Fitting a minibinder to an exposed strand of a YopX domain protein

An exposed β-strand poses a double chemical problem. Its backbone amides and carbonyls need hydrogen-bond partners to replace water, while its side chains, here a mixture of aromatic and charged groups, each call for a different kind of neighbor. The target is a YopX protein domain-containing protein from Paenibacillaceae, possibly one domain of it, and the binder is a 72-residue minibinder. All structures and binding effects described here are computed, and none has been measured.

Target sequence: MREIKFRGKRVDNGEWVYGNLIGTDAIVGEIVDFTDEYFNTEFWYRVDPKTVGQYTGLKDRNSMEIYEGDIVHIIDNGFADKNDIQDFEEWLKDEDVISHEIDDEGWITYKYSRTKDVVVMDRFPVYWLKDETFGYEGEDLIYPSDCEVIGNIHEDTGQEEEE

Starting binder sequence: NDEDLLVIFFIDGDEGILYIFIKDKDYDIEDFDPDEDGIAYEFSYKDSDELFDSMDEIKNKYPNAKRNYIYR

Here is the predicted structure of the unmutated complex.
Amino acid sequence: MREIKFRGKRVDNGEWVYGNLIGTDAIVGEIVDFTDEYFNTEFWYRVDPKTVGQYTGLKDRNSMEIYEGDIVHIIDNGFADKNDIQDFEEWLKDEDVISHEIDDEGWITYKYSRTKDVVVMDRFPVYWLKDETFGYEGEDLIYPSDCEVIGNIHEDTGQEEEE
Amino acid sequence: NDEDLLVIFFIDGDEGILYIFIKDKDYDIEDFDPDEDGIAYEFSYKDSDELFDSMDEIKNKYPNAKRNYIYR
Repeated sequence: MREIKFRGKRVDNGEWVYGNLIGTDAIVGEIVDFTDEYFNTEFWYRVDPKTVGQYTGLKDRNSMEIYEGDIVHIIDNGFADKNDIQDFEEWLKDEDVISHEIDDEGWITYKYSRTKDVVVMDRFPVYWLKDETFGYEGEDLIYPSDCEVIGNIHEDTGQEEEE
Repeated sequence: NDEDLLVIFFIDGDEGILYIFIKDKDYDIEDFDPDEDGIAYEFSYKDSDELFDSMDEIKNKYPNAKRNYIYR
């Protein structure tokens, strides 16, 4: 059973808070029912609704919880024919290969570090980092254990402006 | 001495009335009855802005008090 929880950025101090979502703009603590009419909780913070994201129920390769809006670096799988490679040591470096195996016929299966990071999409309960801008057919599903959370889309990057 | 106090925020719906109760810090929240005597403050609110403004007023008045939130 997947844990249901949310995060949001507090409007009063900009810090992240984690818990239950009430309406669109409040994150509260543990909900304890003690009548049919009302519940009790230990904190009640106002958050910016634009920063609210749900926990995906999945953890990255470092056991960091993955939330909607996280930016992840992907370690992906590759397949190549060694006979097509002119300089194998240079190819390993150029492809950013992390690990590989070569079979008796010269086929390479390998893991490599993608150069393009991906924004986590709202997909439950599946593994799902699709980037349709690549246009690849038959692209394998990306497992959370092959991801590393490196940030999220709600962090202020300073004074850079997008043109 | 607000270090010895529990401030109970009873939020009566999405728009309505915020009731504030003041208790000793060791008060058992399971004994709370919203119909009891002893309302210390009462704020009407029509939206989240008014609700949070009223909460902030009480937090400023009792900055060190333990706080508890009840929602209907």

In the starting model, the binder's fourth strand runs alongside the target's strand, with binder Tyr69 and Tyr71 making backbone hydrogen bonds to target Thr41 and Phe39. Both tyrosines rest against target Trp44, as do binder Ile11, Phe52 and Met55. Binder Phe10, Pro34, Ile70 and Arg72 gather around target Tyr38. Polar links join binder Ser48 to target Asp25, binder Asp49 to target Arg46, binder Asn68 to target Asn40, and binder Arg72 to target Glu37. This design is the first baseline. Every substitution is in the binder, and each variant is built on and compared with the current baseline.

The first variant combines Ser48Asp with Tyr69His and is predicted to bind much more weakly. The model can no longer place the binder reliably. An aspartate at helix position 48 would face target Asp25, probably turning a hydrogen bond into repulsion. Histidine also offers less nonpolar surface to target Glu42, Phe43 and Trp44 than tyrosine does, so either change could be responsible.

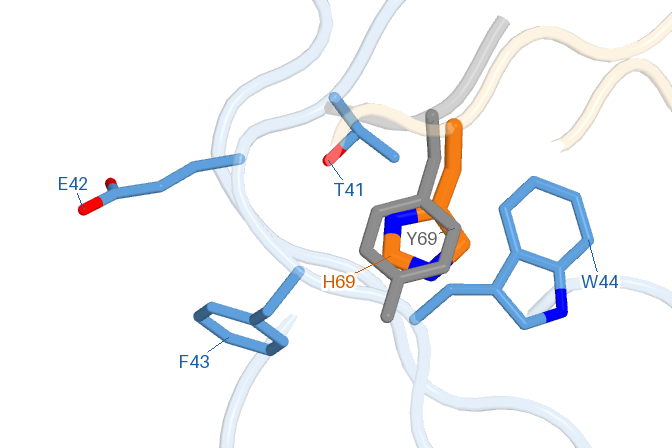
Tyr69His beside target Thr41, Glu42, Phe43 and Trp44, with the old side chain gray, the new one orange and target residues blue. These views use one predicted model apiece and draw its polar contacts as dashes; a bond that most other predictions lack is treated as absent in the text.

With Ile29Thr and Phe52Leu, predicted affinity decreases sharply and the binding geometry becomes uncertain. Loop residue Ile29 only grazes target Phe34 and Asn40, whereas Phe52 projects from the helix onto target Trp44, Tyr45 and Arg46. Leucine is hydrophobic too, but may lack the broad, flat face needed to cover them.

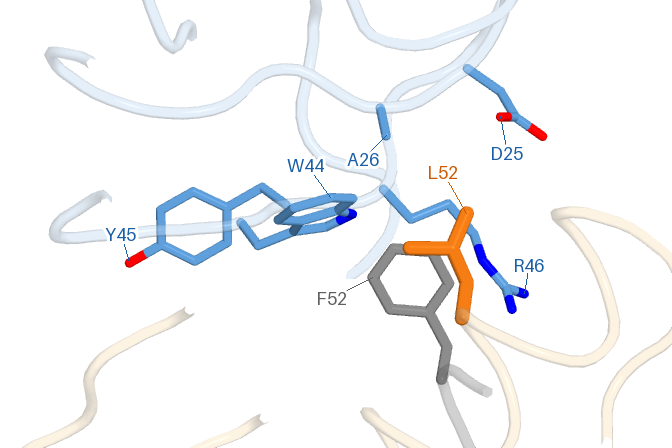
Phe52Leu with target Asp25, Ala26, Trp44, Tyr45 and Arg46.

Pairing Ile29Ser with Phe32Tyr is computed to be strongly unfavorable, and no dependable complex emerges. Both loop residues only brush target Phe34 in the baseline, so their contacts hardly explain so large an effect. Added polarity might disturb the loop's own packing.

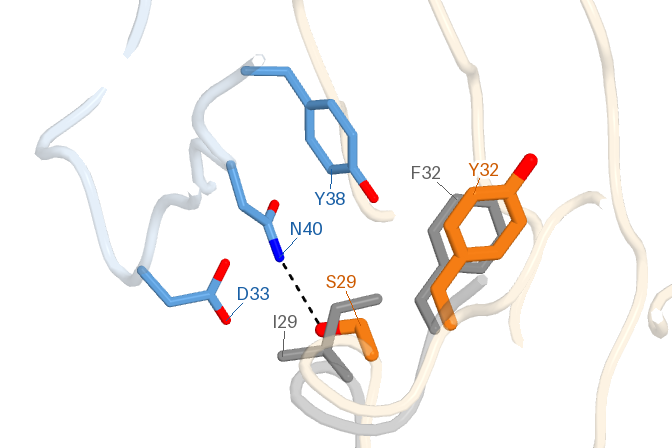
Ile29Ser and Phe32Tyr near target Asp33, Tyr38 and Asn40.

For Pro34Asn with Ile70Pro, the modelled interaction gets weaker, and the binder's position is unresolved. Pro34 lies against target Tyr38, and Ile70 against target Phe34 and Tyr38. Asparagine is a more polar neighbor for an aromatic ring, and proline, with no amide hydrogen and a constrained backbone, is likely to distort the pairing strand.

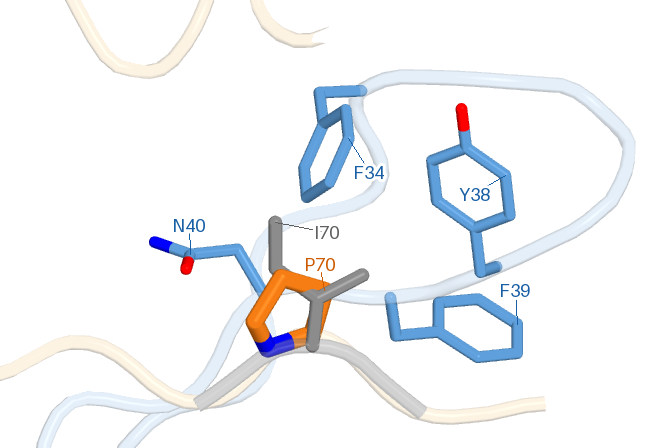
Ile70Pro with target Phe34, Tyr38, Phe39 and Asn40.

Phe52Met together with Tyr69Arg brings a large decrease in predicted affinity, without a trustworthy model of the complex. Two rings that rest on target Trp44 give way to flexible chains, one of them charged. Target Glu42 is close to position 69, but any attraction to the arginine appears insufficient to rescue the pair.

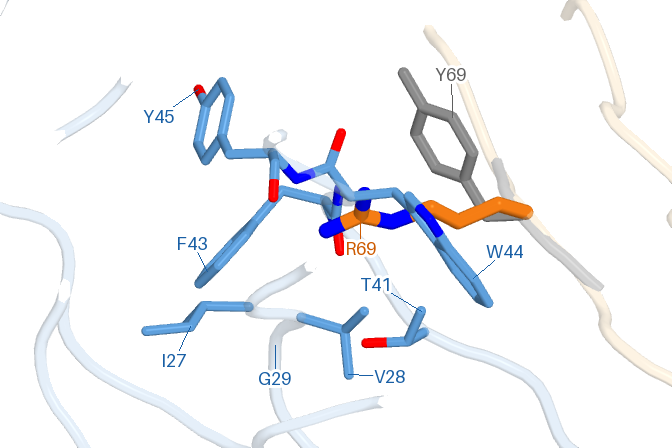
Tyr69Arg, overlaid on the baseline pose, with target residues including Thr41, Phe43, Trp44 and Tyr45.

The variant carrying Phe32Tyr and Asp49Arg is predicted to bind far more weakly. It has no well-defined placement. In the baseline, helix residue Asp49 forms a salt bridge with target Arg46, and reversing its charge would bring two positive groups together. That is a plausible cause, although the loop substitution has also appeared in another unfavorable pair.

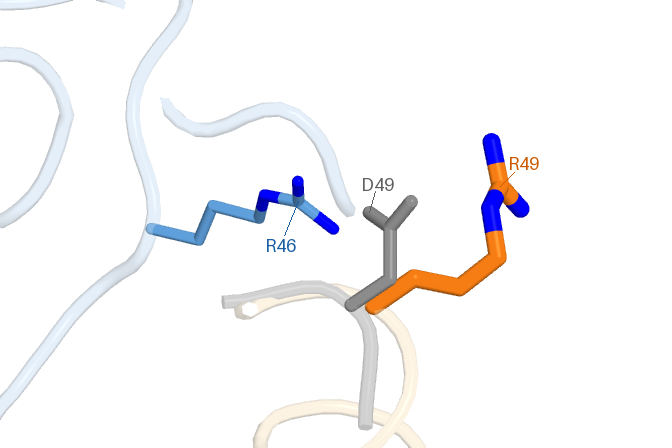
Asp49Arg, overlaid on the baseline pose, with target Arg46.

When Asp49Arg accompanies Tyr69Phe, the modelled interaction gets much weaker, and docking is again uncertain. Phenylalanine keeps the ring that meets target Glu42, Phe43 and Trp44, dropping only the hydroxyl. The charge reversal opposite target Arg46 is the more drastic change and the likelier culprit.

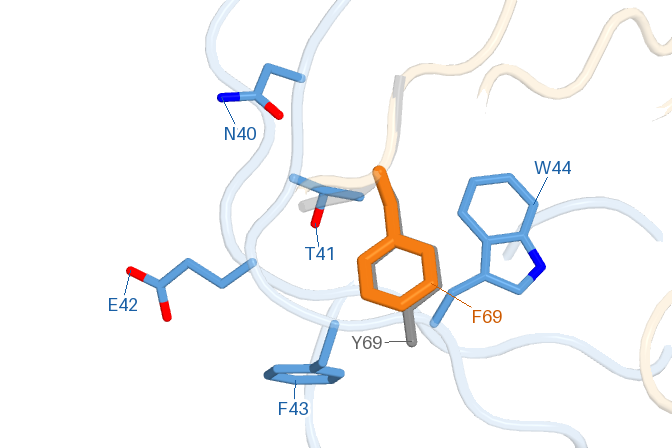
Tyr69Phe with target Asn40, Thr41, Glu42, Phe43 and Trp44.

Ala40Val with Lys59Ile is computed to be unfavorable, leaving the binder's orientation in doubt. Binder Ala40, in the third strand, has no persistent target contact, and helix residue Lys59 just reaches target Trp44. The contacts offer little explanation, though these β-branched replacements could strain the binder's own fold.

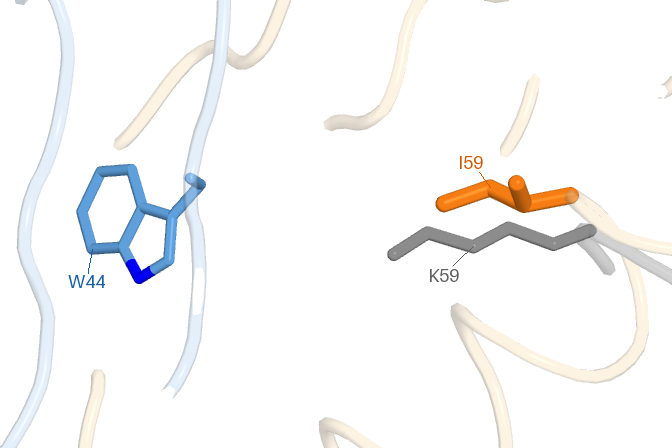
Lys59Ile beside target Trp44.

Predicted affinity decreases for Tyr69Phe combined with Tyr71His. Here the complex remains well defined, and both backbone pairings survive. Phe69 still meets target Glu42, Phe43 and Trp44, and His71 still meets target Phe39 and Trp44. Since the partners are unchanged, the difference may lie in the quality of packing, as imidazole is a small, polar ring to set between aromatic side chains.

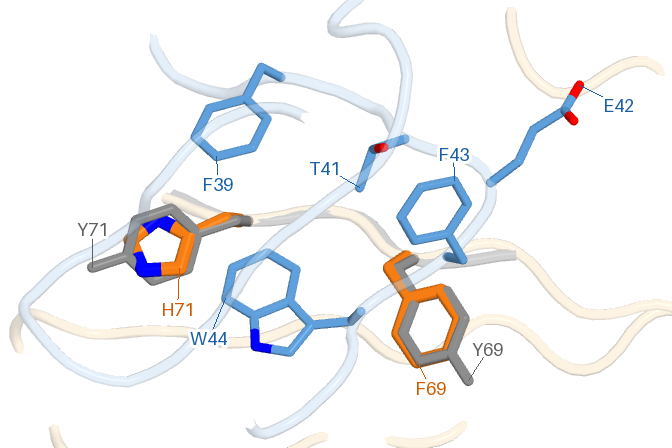
Tyr69Phe and Tyr71His with target Phe39, Thr41, Glu42, Phe43 and Trp44.

Asp4Asn and Asp56Glu together are computed to be highly unfavorable, and the model settles on no reliable arrangement. Neither loop position 4 nor helix position 56 steadily touches the target, and both changes are conservative. The contacts do not explain this result, which is a reason for caution in interpreting the other poorly defined complexes.

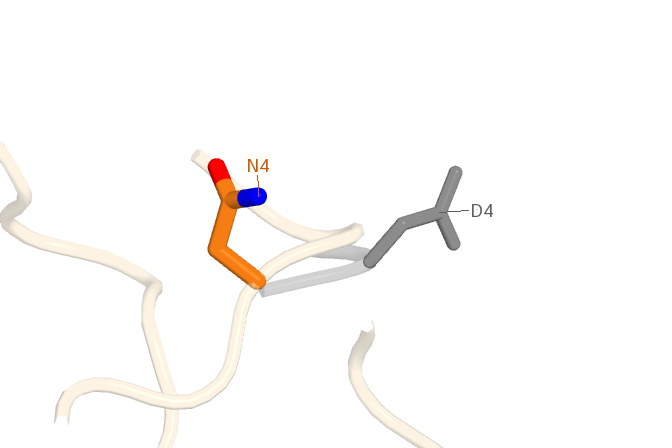
Asp4Asn, overlaid on the baseline pose, with no target residue close enough to be drawn.

With Phe52Leu and Tyr71Phe, the binder is predicted to bind much more weakly and cannot be positioned with confidence. Position 71 keeps a ring for target Phe39 and Trp44, while position 52 loses the one that covers target Trp44, Tyr45 and Arg46. Leucine at 52 has now featured in two steep declines, which suggests, without proving, that the helix needs its aromatic side chain.

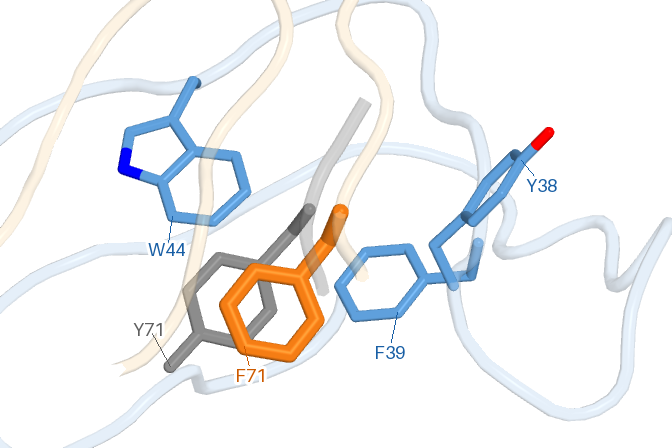
Tyr71Phe, overlaid on the baseline pose, with target Tyr38, Phe39 and Trp44.

Combining Tyr69Phe with Tyr71Phe increases predicted affinity. Phe69 preserves the tyrosine's contacts. Phe71 keeps its backbone pairing and its packing with target Phe39 and Trp44, and also reaches target Ile31, while binder Phe52 gains contact with target Ala26. Removing the hydroxyls probably lets the rings settle into nonpolar surroundings at a lower cost in desolvation.

This variant differs from the Tyr69Phe, Tyr71His one only at position 71, so phenylalanine is favored over histidine there. It also points to Asp49Arg and Phe52Leu as the likely liabilities when each was paired with one of these phenylalanines. Both substitutions are carried into the new baseline, in which binder Arg72 hydrogen-bonds to target Tyr38.

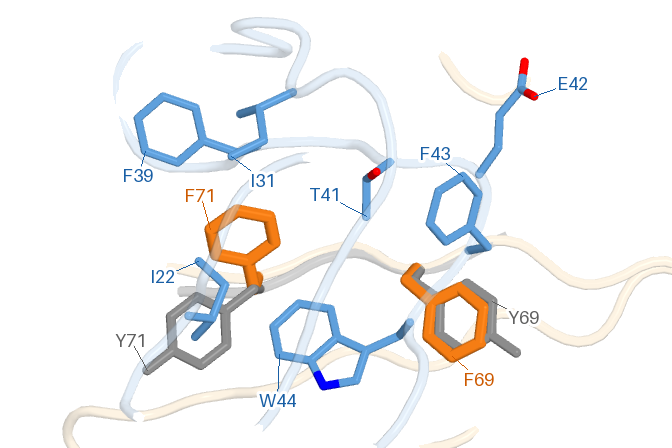
Tyr69Phe and Tyr71Phe with target Ile22, Ile31, Phe39, Thr41, Glu42, Phe43 and Trp44.

On this baseline, Ile29Gln with Phe69Ser makes the modelled interaction far weaker, and no clear binding mode remains. Serine could still pair through its backbone with target Thr41, but it is too short to replace the ring against target Glu42, Phe43 and Trp44. Glutamine at the peripheral loop position may add to the loss.

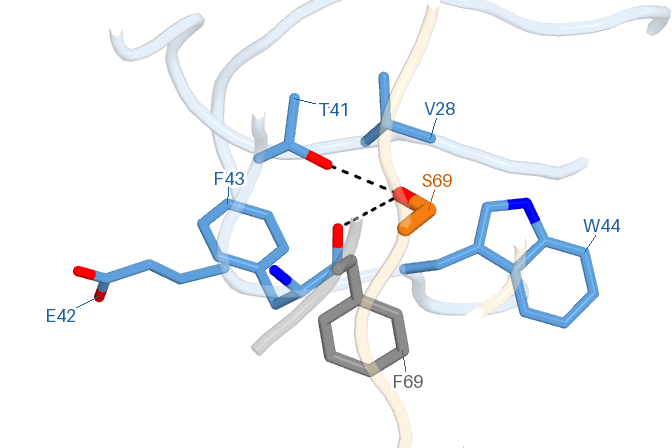
Phe69Ser with target Val28, Thr41, Glu42, Phe43 and Trp44.

A large drop in predicted affinity follows Ile11Leu with Phe69Ala, and the docking is unreliable. Both original side chains touch target Trp44. Leucine changes the branching at position 11 in the first strand, while alanine removes the ring at 69 altogether. Taken with the serine variant, this suggests that position 69 needs bulk as well as nonpolar character.

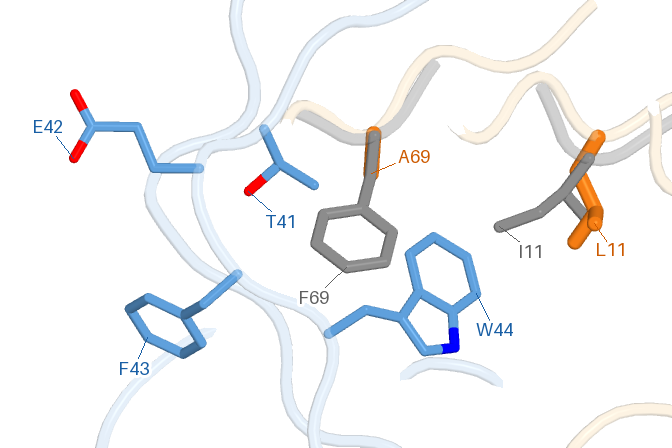
Phe69Ala and Ile11Leu, overlaid on the baseline pose, with target Thr41, Glu42, Phe43 and Trp44.

The Ile11Val, Phe71Leu variant is predicted to bind much more weakly. Val11 and Leu71 both still touch target Trp44, and the backbone pairing with target Phe39 holds. Leu71, however, loses the side-chain packing against target Ile31 and Phe39, and binder Arg72 loses its hydrogen bond to target Tyr38. Two smaller side chains appear to leave this hydrophobic patch underfilled.

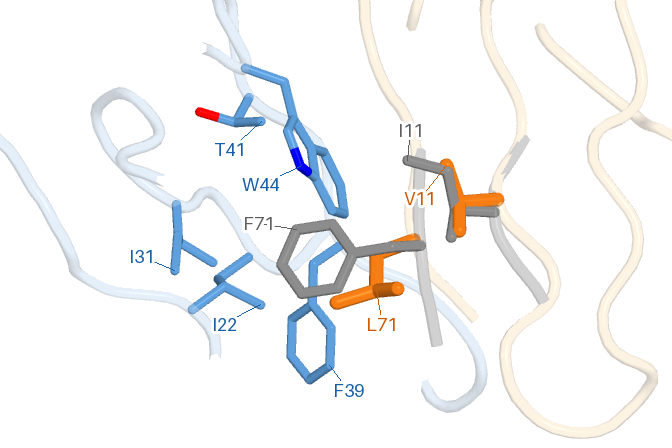
Phe71Leu and Ile11Val with target Ile22, Ile31, Phe39, Thr41 and Trp44.

Pro34Ala with Arg72Lys is computed to be very unfavorable. Ala34 only skims target Tyr38, where proline sat firmly, and Lys72 lies against that ring without the arginine's hydrogen bond. Binder Phe32 gains contact with the same tyrosine, but apparently does not compensate. The proline ring and the flat guanidinium group may both suit an aromatic partner better than their replacements do.

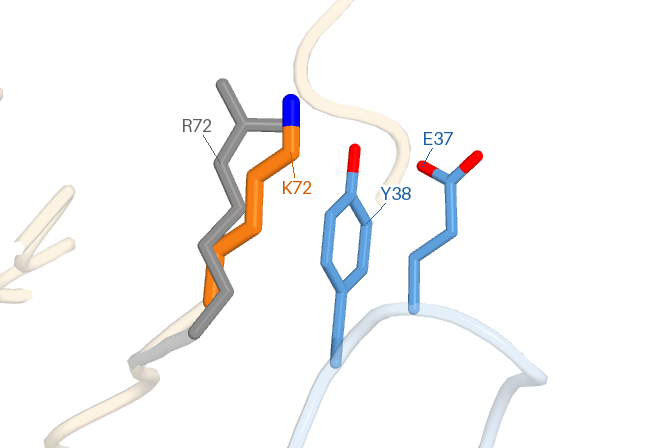
Arg72Lys with target Glu37 and Tyr38.

With Gly38Glu and Ser54Gly, the modelled interaction gets stronger. Neither binder position, 38 in a loop or 54 in the helix, has a steady target contact before or after. The differences appear along the pairing strand, where Phe69 gains a backbone hydrogen bond to target Asn40 and packing against target Thr41, and Ile70 now rests on target Asn40. Binder Arg72 gives up its hydrogen bond to target Tyr38. A small indirect adjustment of the binder may seat the strand better, though neither substitution can be credited alone. Both are carried into the baseline.

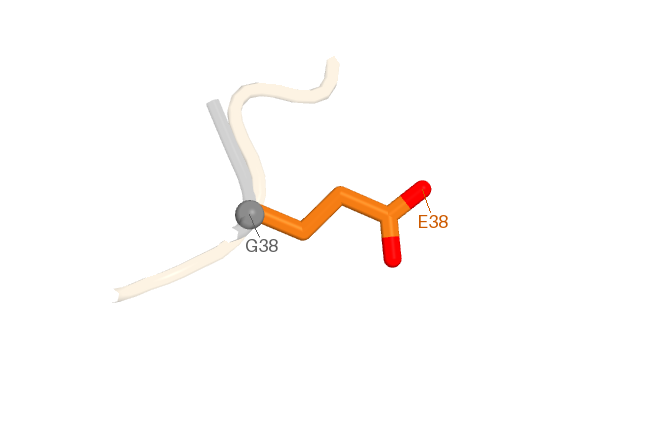
Gly38Glu, with no target residue close enough to be drawn.

Introducing Phe69Ser and Phe71Arg sharply decreases predicted affinity, and the model finds no convincing fit. In this baseline Phe71 nestles among target Ile22, Ile31, Phe39, Thr41 and Trp44, a largely nonpolar setting where a charge would probably be costly to bury. Serine at 69 simultaneously removes the neighboring ring from target Phe43 and Trp44.

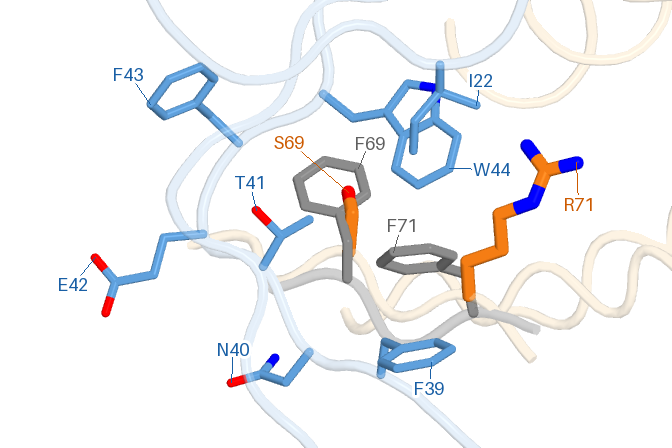
Phe71Arg and Phe69Ser, overlaid on the baseline pose, with target residues including Ile22, Phe39, Thr41, Phe43 and Trp44.

The best design overall carries Gly38Glu, Ser54Gly, Tyr69Phe and Tyr71Phe. It is predicted to bind much more tightly than the starting design, and its interface is modelled with confidence.

Final binder sequence: NDEDLLVIFFIDGDEGILYIFIKDKDYDIEDFDPDEDEIAYEFSYKDSDELFDGMDEIKNKYPNAKRNFIFR

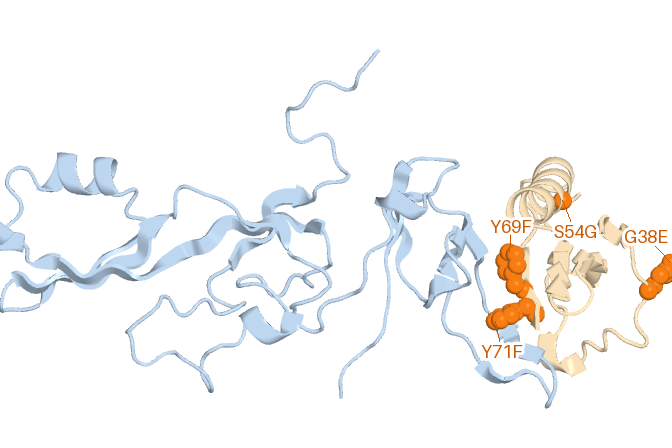
The whole final complex, with the target pale blue, the binder pale orange and the side chains that differ from the start shown as orange spheres.

For this target, the predictions favor a binder strand that pairs with the backbone of target Phe39 and Thr41 and presents phenylalanines at positions 69 and 71. The first covers target Phe43 and Trp44, and the second fills the patch formed by target Ile22, Ile31, Phe39 and Trp44. Binder Ile11, Met55 and an aromatic Phe52 complete the nonpolar enclosure of target Trp44, while binder Phe10, Pro34, Ile70 and Arg72 surround target Tyr38. At the polar margins, the favored design keeps an acid at 49 for target Arg46, a neutral hydrogen-bonding group at 48 for target Asp25, and asparagine at 68 for target Asn40.

The predictions disfavor small, charged or more polar replacements at 69 and 71, loss of the ring at 52, trimming of the side chains around target Tyr38, proline within the pairing strand, and like charges facing target Asp25 or Arg46. Because every variant changes two residues, most of these preferences are inferences, and positions that never touch the target can still shift the computed outcome in either direction.